# Substitutions in a minibinder against glycine cleavage system H protein

The target is the glycine cleavage system H protein of Micrococcus luteus: MSSIPEGLKYSAEHEWIAEAGAAGTVRVGITDFAQDALGDVVYVDLPEVGTEVTAGTAVGEVESTKSVSDIYAPVSGTVAAVNDELDGEPGLVNSAPYEGGWLFEITLADEAQLEGLMDAEGYASHTS

The starting design is a helical minibinder of 64 residues: SLGLSEKQAFRAFRIGMLRMGYSYKEVREAVARIRSVSEIERFIRQHPEEFKEVLEIVRNKPPQ

Predicted structure:
Amino acid sequence: MSSIPEGLKYSAEHEWIAEAGAAGTVRVGITDFAQDALGDVVYVDLPEVGTEVTAGTAVGEVESTKSVSDIYAPVSGTVAAVNDELDGEPGLVNSAPYEGGWLFEITLADEAQLEGLMDAEGYASHTS
Amino acid sequence: SLGLSEKQAFRAFRIGMLRMGYSYKEVREAVARIRSVSEIERFIRQHPEEFKEVLEIVRNKPPQ
Repeated sequence: MSSIPEGLKYSAEHEWIAEAGAAGTVRVGITDFAQDALGDVVYVDLPEVGTEVTAGTAVGEVESTKSVSDIYAPVSGTVAAVNDELDGEPGLVNSAPYEGGWLFEITLADEAQLEGLMDAEGYASHTS
Repeated sequence: SLGLSEKQAFRAFRIGMLRMGYSYKEVREAVARIRSVSEIERFIRQHPEEFKEVLEIVRNKPPQ
């Protein structure tokens, strides 16, 4: 039912983390499990490019037809990019959570932070 | 007044419009034209059944 791609890292707050093409930069989104639990996404409130974020702190919000939920930074660093397509098509979070539905990218202060994240097996155990 | 903060009012407006069947484009354009919370409250009062649940969602946002 809920997909959990191999090769990604995951947080306890239902975020996925992928290494981006640029060294030291990661892409962040919410999992298929999370988008399904939220329902139809109406709006995402994302941090501005250049914002410094700290792991475990709320940095934005996802609003759905059923709820308003915080987005947490899964790692510390500086916001390098945000997904501007979500302004016009927030439903991409539902239809393509691991692809066009990504949220933002972070340039890591320290790549060792990725070692503290779950792999797909660990996340699957977390959600069961 | 409905006792909503500005942030809560805009959340209610966006959620309510989408639940009423407006497209994302229509919601975005409508939000861009809003000049005050009073306009949102007037819209909510014109659609009391549609906003009953929406107001509960917005007022009961989980703590961070």

The target site is built mainly from strands, which carry acidic Asp45, Glu61, Glu63 and Asp70 alongside Val42, Tyr43 and Val68. A loop contributes Thr65 and Lys66, and a helical stretch adds Asp87, Gly88 and Pro90.

All structures and binding outcomes here are computed predictions, not laboratory measurements. Each variant is made from the best design so far, called the parent, and compared with it. Substitutions are always in the binder.

## Tyr24Phe and Ile57Tyr

What happens when Tyr24 in helix 2 loses its hydroxyl and Ile57 in helix 4 becomes aromatic? The starting design has no reliable placement on the target, so none of its residues can be assigned contacts.

Predicted binding is reduced. The variant's placement is also uncertain, leaving the loss unexplained.

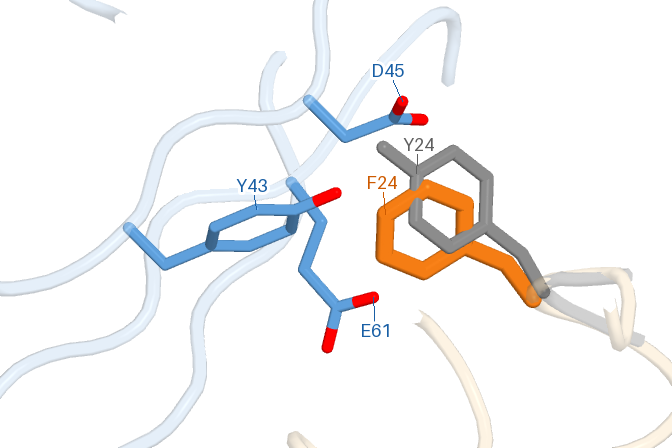
Tyr24Phe near target Tyr43, Asp45 and Glu61, with the old binder overlaid on the new pose, the old side chain gray, the new one orange and target residues blue. Each close-up shows one of several predicted models, with close polar atoms joined by dashes; the description keeps to bonds found in a majority of the models.

## Arg11Ser and Tyr24Ile

Does it help to shrink Arg11 in helix 1 to serine while replacing Tyr24 with isoleucine?

Predicted binding is essentially unchanged, and the parent stays. Ser11 hydrogen-bonds to target Glu63 and Ile24 rests against target Pro90, but these contacts bring no net advantage.

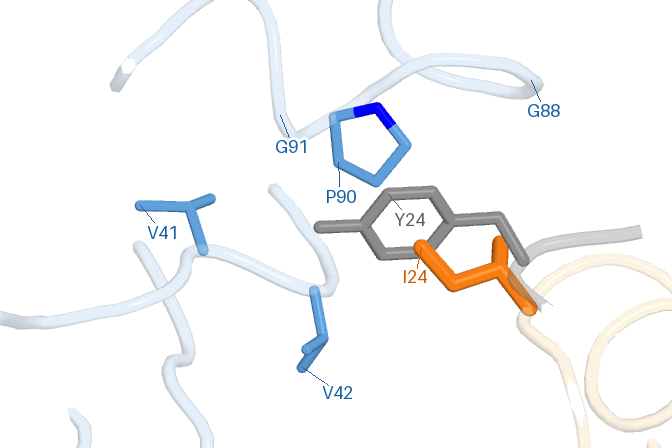
Tyr24Ile with target Val41, Val42 and Pro90.

## Arg11Asn

How does the binder fare with a short, neutral amide in place of the long, positive Arg11?

The result is a predicted loss. Removing a positive charge may matter against an acidic site, but there is no dependable pose to support that reading.

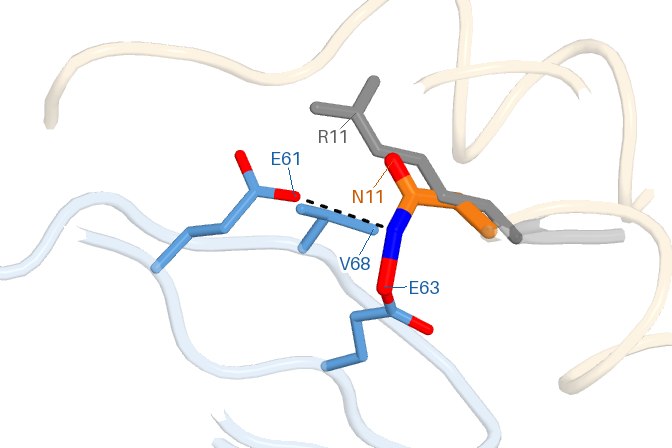
Arg11Asn with target Glu61, Glu63 and Val68.

## Ile15Thr

Can threonine, similarly branched but smaller and polar, stand in for Ile15 in helix 1?

The modelled interface deteriorates. No contacts can be trusted here, though the result suggests that isoleucine's nonpolar surface is useful.

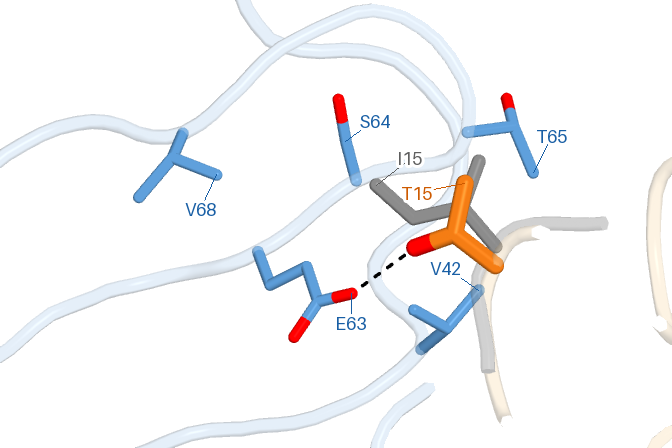
Ile15Thr with target Glu63, Ser64 and Thr65.

## Tyr24Phe

What does removing the Tyr24 hydroxyl do on its own?

Predicted binding is reduced, even with Ile57 left intact. The docking is too uncertain to show why phenylalanine does worse than tyrosine.

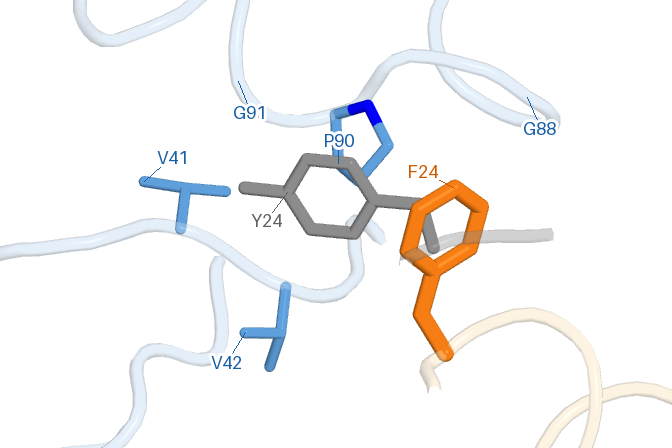
Tyr24Phe with target Val41, Val42 and Pro90.

## Tyr24Ile and Arg28Met

What if helix 2 becomes more hydrophobic, with isoleucine for Tyr24 and methionine for Arg28?

Predicted binding stays about level, and neither substitution is kept. Without a settled pose, two neutral changes cannot be told from two that cancel.

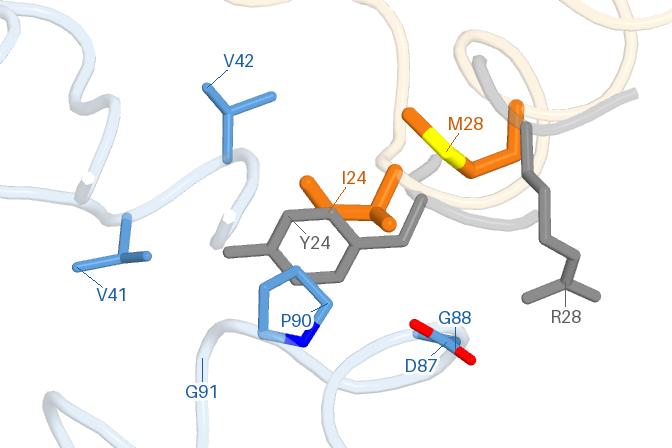
Tyr24Ile and Arg28Met with target Val42, Asp87 and Pro90.

## Arg14Phe and Ile15Leu

How does helix 1 respond when Arg14 trades its charge for a ring and Ile15 becomes its isomer, leucine?

The pair gives a predicted loss. The binder again lacks a convincing placement, and either substitution could be responsible.

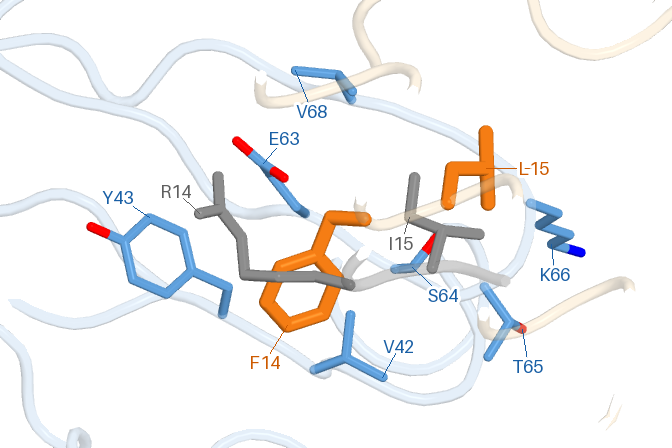
Arg14Phe and Ile15Leu with target Tyr43, Glu63 and Thr65.

## Tyr24Asn and Phe43Tyr

What comes of replacing the Tyr24 ring with a small amide and adding a hydroxyl to Phe43 in helix 3?

The modelled interface improves, and this variant becomes the parent. Asn24 hydrogen-bonds to the backbone of target Val41 and lies against target Pro90, while the binder's new Tyr43 makes no consistent target contact. A smaller residue may fit better at position 24, although an indirect contribution from helix 3 cannot be excluded.

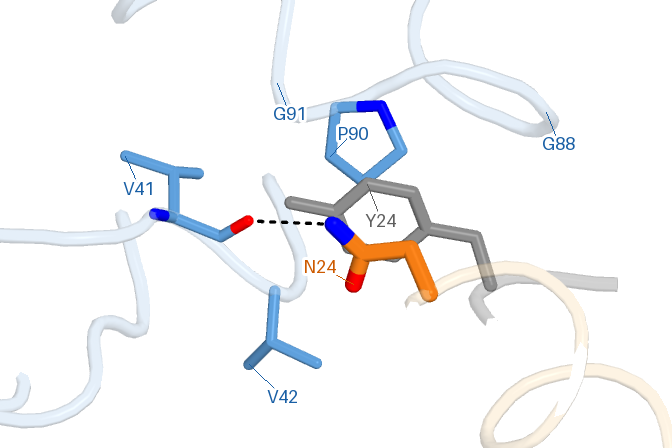
Tyr24Asn with target Val41, Val42 and Pro90.

## Arg11Ser and Leu18Val

What is the effect of shortening two side chains in helix 1? In the new parent, Arg11 forms salt bridges with target Glu61 and Glu63 and touches target Val68. Leu18 lies against target Asp40, Val42 and Thr65.

The predicted gain is large, and both substitutions are carried forward. Ser11 hydrogen-bonds to target Glu63, Val18 touches only target Val42, and binder Arg14 loses its contact with that valine. The contacts alone do not explain the gain. Less bulk at one or both positions may let the helix sit more comfortably on the target.

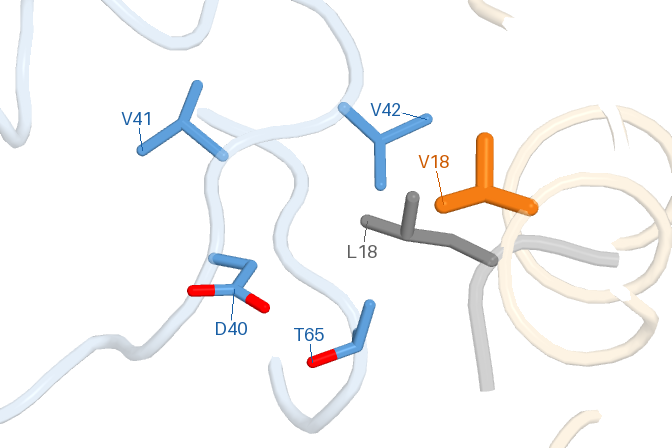
Leu18Val with target Asp40, Val42 and Thr65.

## Ile15Arg and Lys61His

Does the interface favor arginine at position 15 and histidine at position 61, in the binder's terminal loop? Ile15 sits against target Glu63 and Thr65, while Lys61 pairs with target Glu61 and Asp70 and touches target Val68.

Predicted binding is sharply reduced, and the pose becomes unreliable. Arginine may be too long or too polar for isoleucine's place, and a mostly neutral histidine would replace lysine's salt bridges poorly. Their separate costs are unknown.

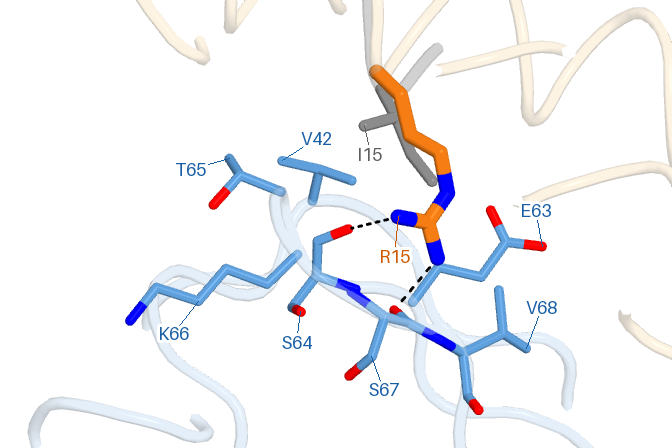
Ile15Arg with target Glu63, Thr65 and Val68.

## Arg14Leu and Arg28Lys

What if one arginine becomes leucine and another lysine? Binder Arg14 leans on target Tyr43 and forms a salt bridge with target Glu63, and binder Arg28 touches target Asp87.

The modelled interface deteriorates badly, leaving no trustworthy pose. Leucine cannot keep the salt bridge, and lysine retains the charge but offers fewer hydrogen bonds than arginine. Either could contribute.

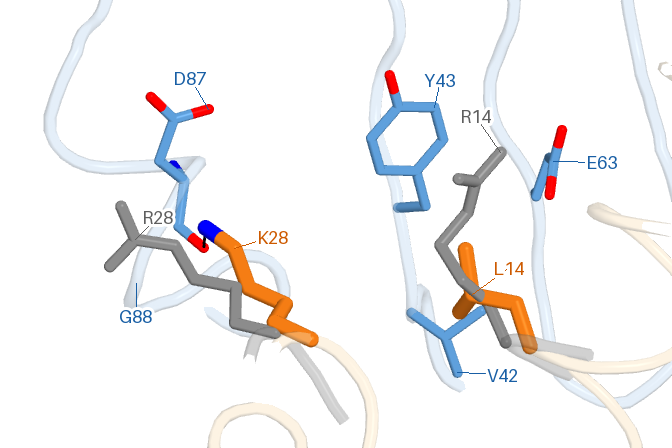
Arg14Leu and Arg28Lys with target Tyr43, Glu63 and Asp87.

## Asn24Ile

How does a branched hydrocarbon compare with an amide at position 24? In the current parent, Asn24 contacts only target Pro90.

Predicted binding is improved, making this the new parent. Ile24 keeps that contact and also reaches target Val42, so a compact nonpolar side chain probably suits the patch between them.

Ser11 and Ile24 together bring no gain in the starting design. Their value therefore seems to depend on the binder also having Val18, Tyr43 or both.

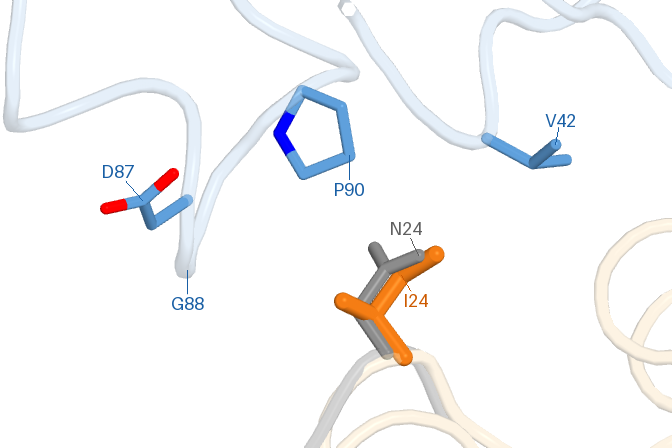
Asn24Ile with target Val42, Gly88 and Pro90.

## Lys61Arg and Pro62Arg

What do two arginines do in the terminal loop? Binder Lys61 lies along target Glu61 and Val68, with salt bridges to target Glu61 and Asp70. Binder Pro62 only grazes target Val68 and Asp70.

There is no appreciable change in predicted binding, so the parent is retained. Arg61 preserves both salt bridges but not the packing, and Arg62 makes a main-chain hydrogen bond with the backbone of target Val68. Either positive side chain appears workable at position 61, at least in this combination.

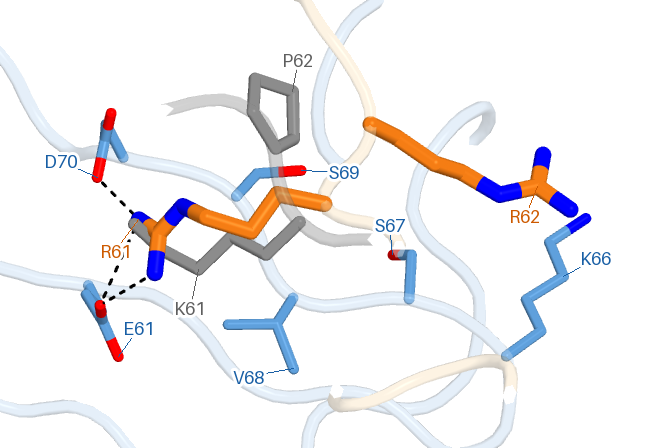
Lys61Arg and Pro62Arg with target Glu61, Val68 and Asp70.

## Ile15Glu and Pro63Ile

What follows from making position 15 acidic and putting isoleucine in the terminal loop? Ile15 contacts target Glu63 and Thr65, whereas binder Pro63 has no lasting partner on the target.

A large predicted loss follows, with no credible placement. Repulsion between Glu15 and target Glu63 is a plausible cause, although the loop substitution is not tested separately.

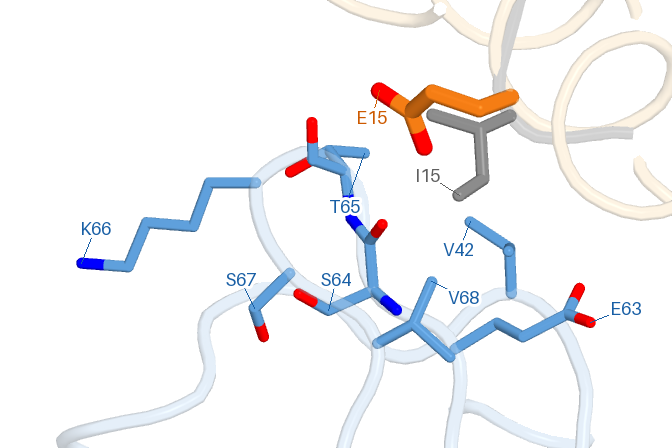
Ile15Glu, with the variant overlaid on the earlier design's pose, beside target Glu63, Thr65 and Val68.

## Ile15Phe and Ile24Phe

How do aromatic rings perform in place of two interface isoleucines? Ile15 meets target Glu63 and Thr65, and Ile24 meets target Val42 and Pro90.

Predicted binding falls steeply, and the binder's position becomes uncertain. Both side chains remain hydrophobic, which points to size or shape as the problem at one or both positions.

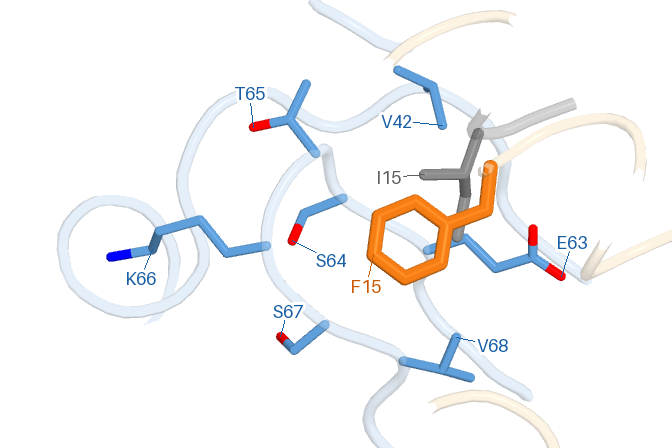
Ile15Phe with target Val42, Glu63 and Thr65.

## Ser11His and Lys61Trp

What happens when rings face the target's acidic strand residues? Ser11 hydrogen-bonds to target Glu63, while Lys61 bridges target Glu61 and Asp70 and rests on target Val68.

The modelled interface deteriorates. His11 keeps the hydrogen bond and adds packing against target Glu63 and Val68. Trp61 lies on target Glu61 and Val68 and hydrogen-bonds to target Asp70, but both salt bridges are gone. Elsewhere, binder Arg14 gains packing with target Glu63, and binder Arg19 loses packing with target Thr65. The added contact may not repay the lost charge, or histidine may crowd helix 1.

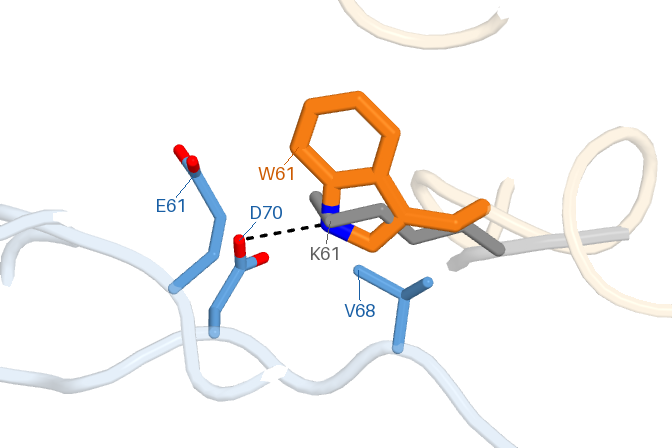
Lys61Trp with target Glu61, Val68 and Asp70.

## Ser11Leu and Arg28Glu

What results from a nonpolar residue at position 11 and a reversed charge at position 28? Ser11 hydrogen-bonds to target Glu63. Arg28 touches target Asp87 and Gly88 and hydrogen-bonds to the backbone of that aspartate.

The predicted loss is large, and no reliable pose remains. Leucine's side chain cannot hydrogen-bond, and glutamate may be repelled by target Asp87, so both substitutions are plausible causes.

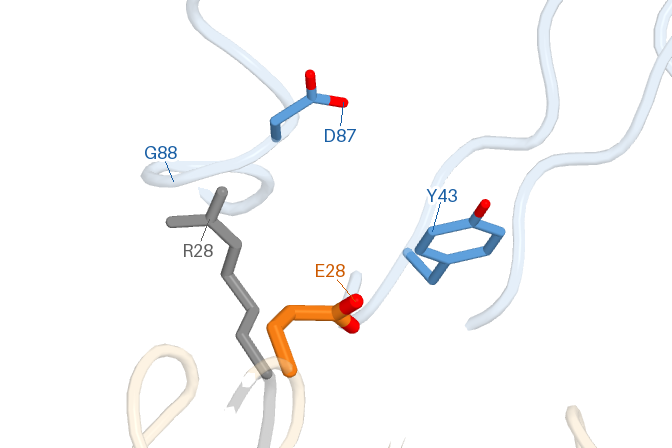
Arg28Glu with target Tyr43, Asp87 and Gly88.

## Arg11Ser, Leu18Val, Tyr24Ile and Phe43Tyr together

The best design overall is the parent produced by Asn24Ile: SLGLSEKQAFSAFRIGMVRMGYSIKEVREAVARIRSVSEIERYIRQHPEEFKEVLEIVRNKPPQ

It differs from the start by these four substitutions, with greatly improved predicted binding and a confidently modelled interface.

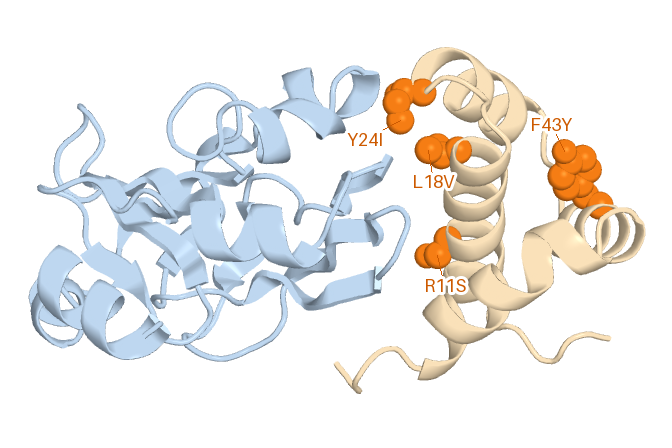
The whole complex, with the target pale blue, the binder pale orange and the side chains that differ from the start as orange spheres.

## What this target wants from a binder

The predictions favor positive side chains facing the acidic strands. Binder Lys7 pairs with target Asp45 and Glu61, binder Arg14 with target Glu63, and binder Lys61 with target Glu61 and Asp70. Arginine also appears acceptable at position 61. At position 11, however, the favored design has a small hydrogen-bonding serine, accompanied by valine at 18.

Compact, branched side chains supply much of the packing: Ile15 on target Glu63 and Thr65, Val18 on target Val42, Ile24 on target Val42 and Pro90, and Ile57 on target Lys66 and Ser67. Binder Arg19 and Arg28 add hydrogen bonds to the target backbone at Thr65 and Asp87, respectively.

The predictions argue against phenylalanine at binder position 24 and against replacing Ile15, where every variant tried loses ground. They also disfavor bulky replacements for Ser11, removing the charge at 14 or 61, and reversing it at 28, though these last cautions rest on paired substitutions.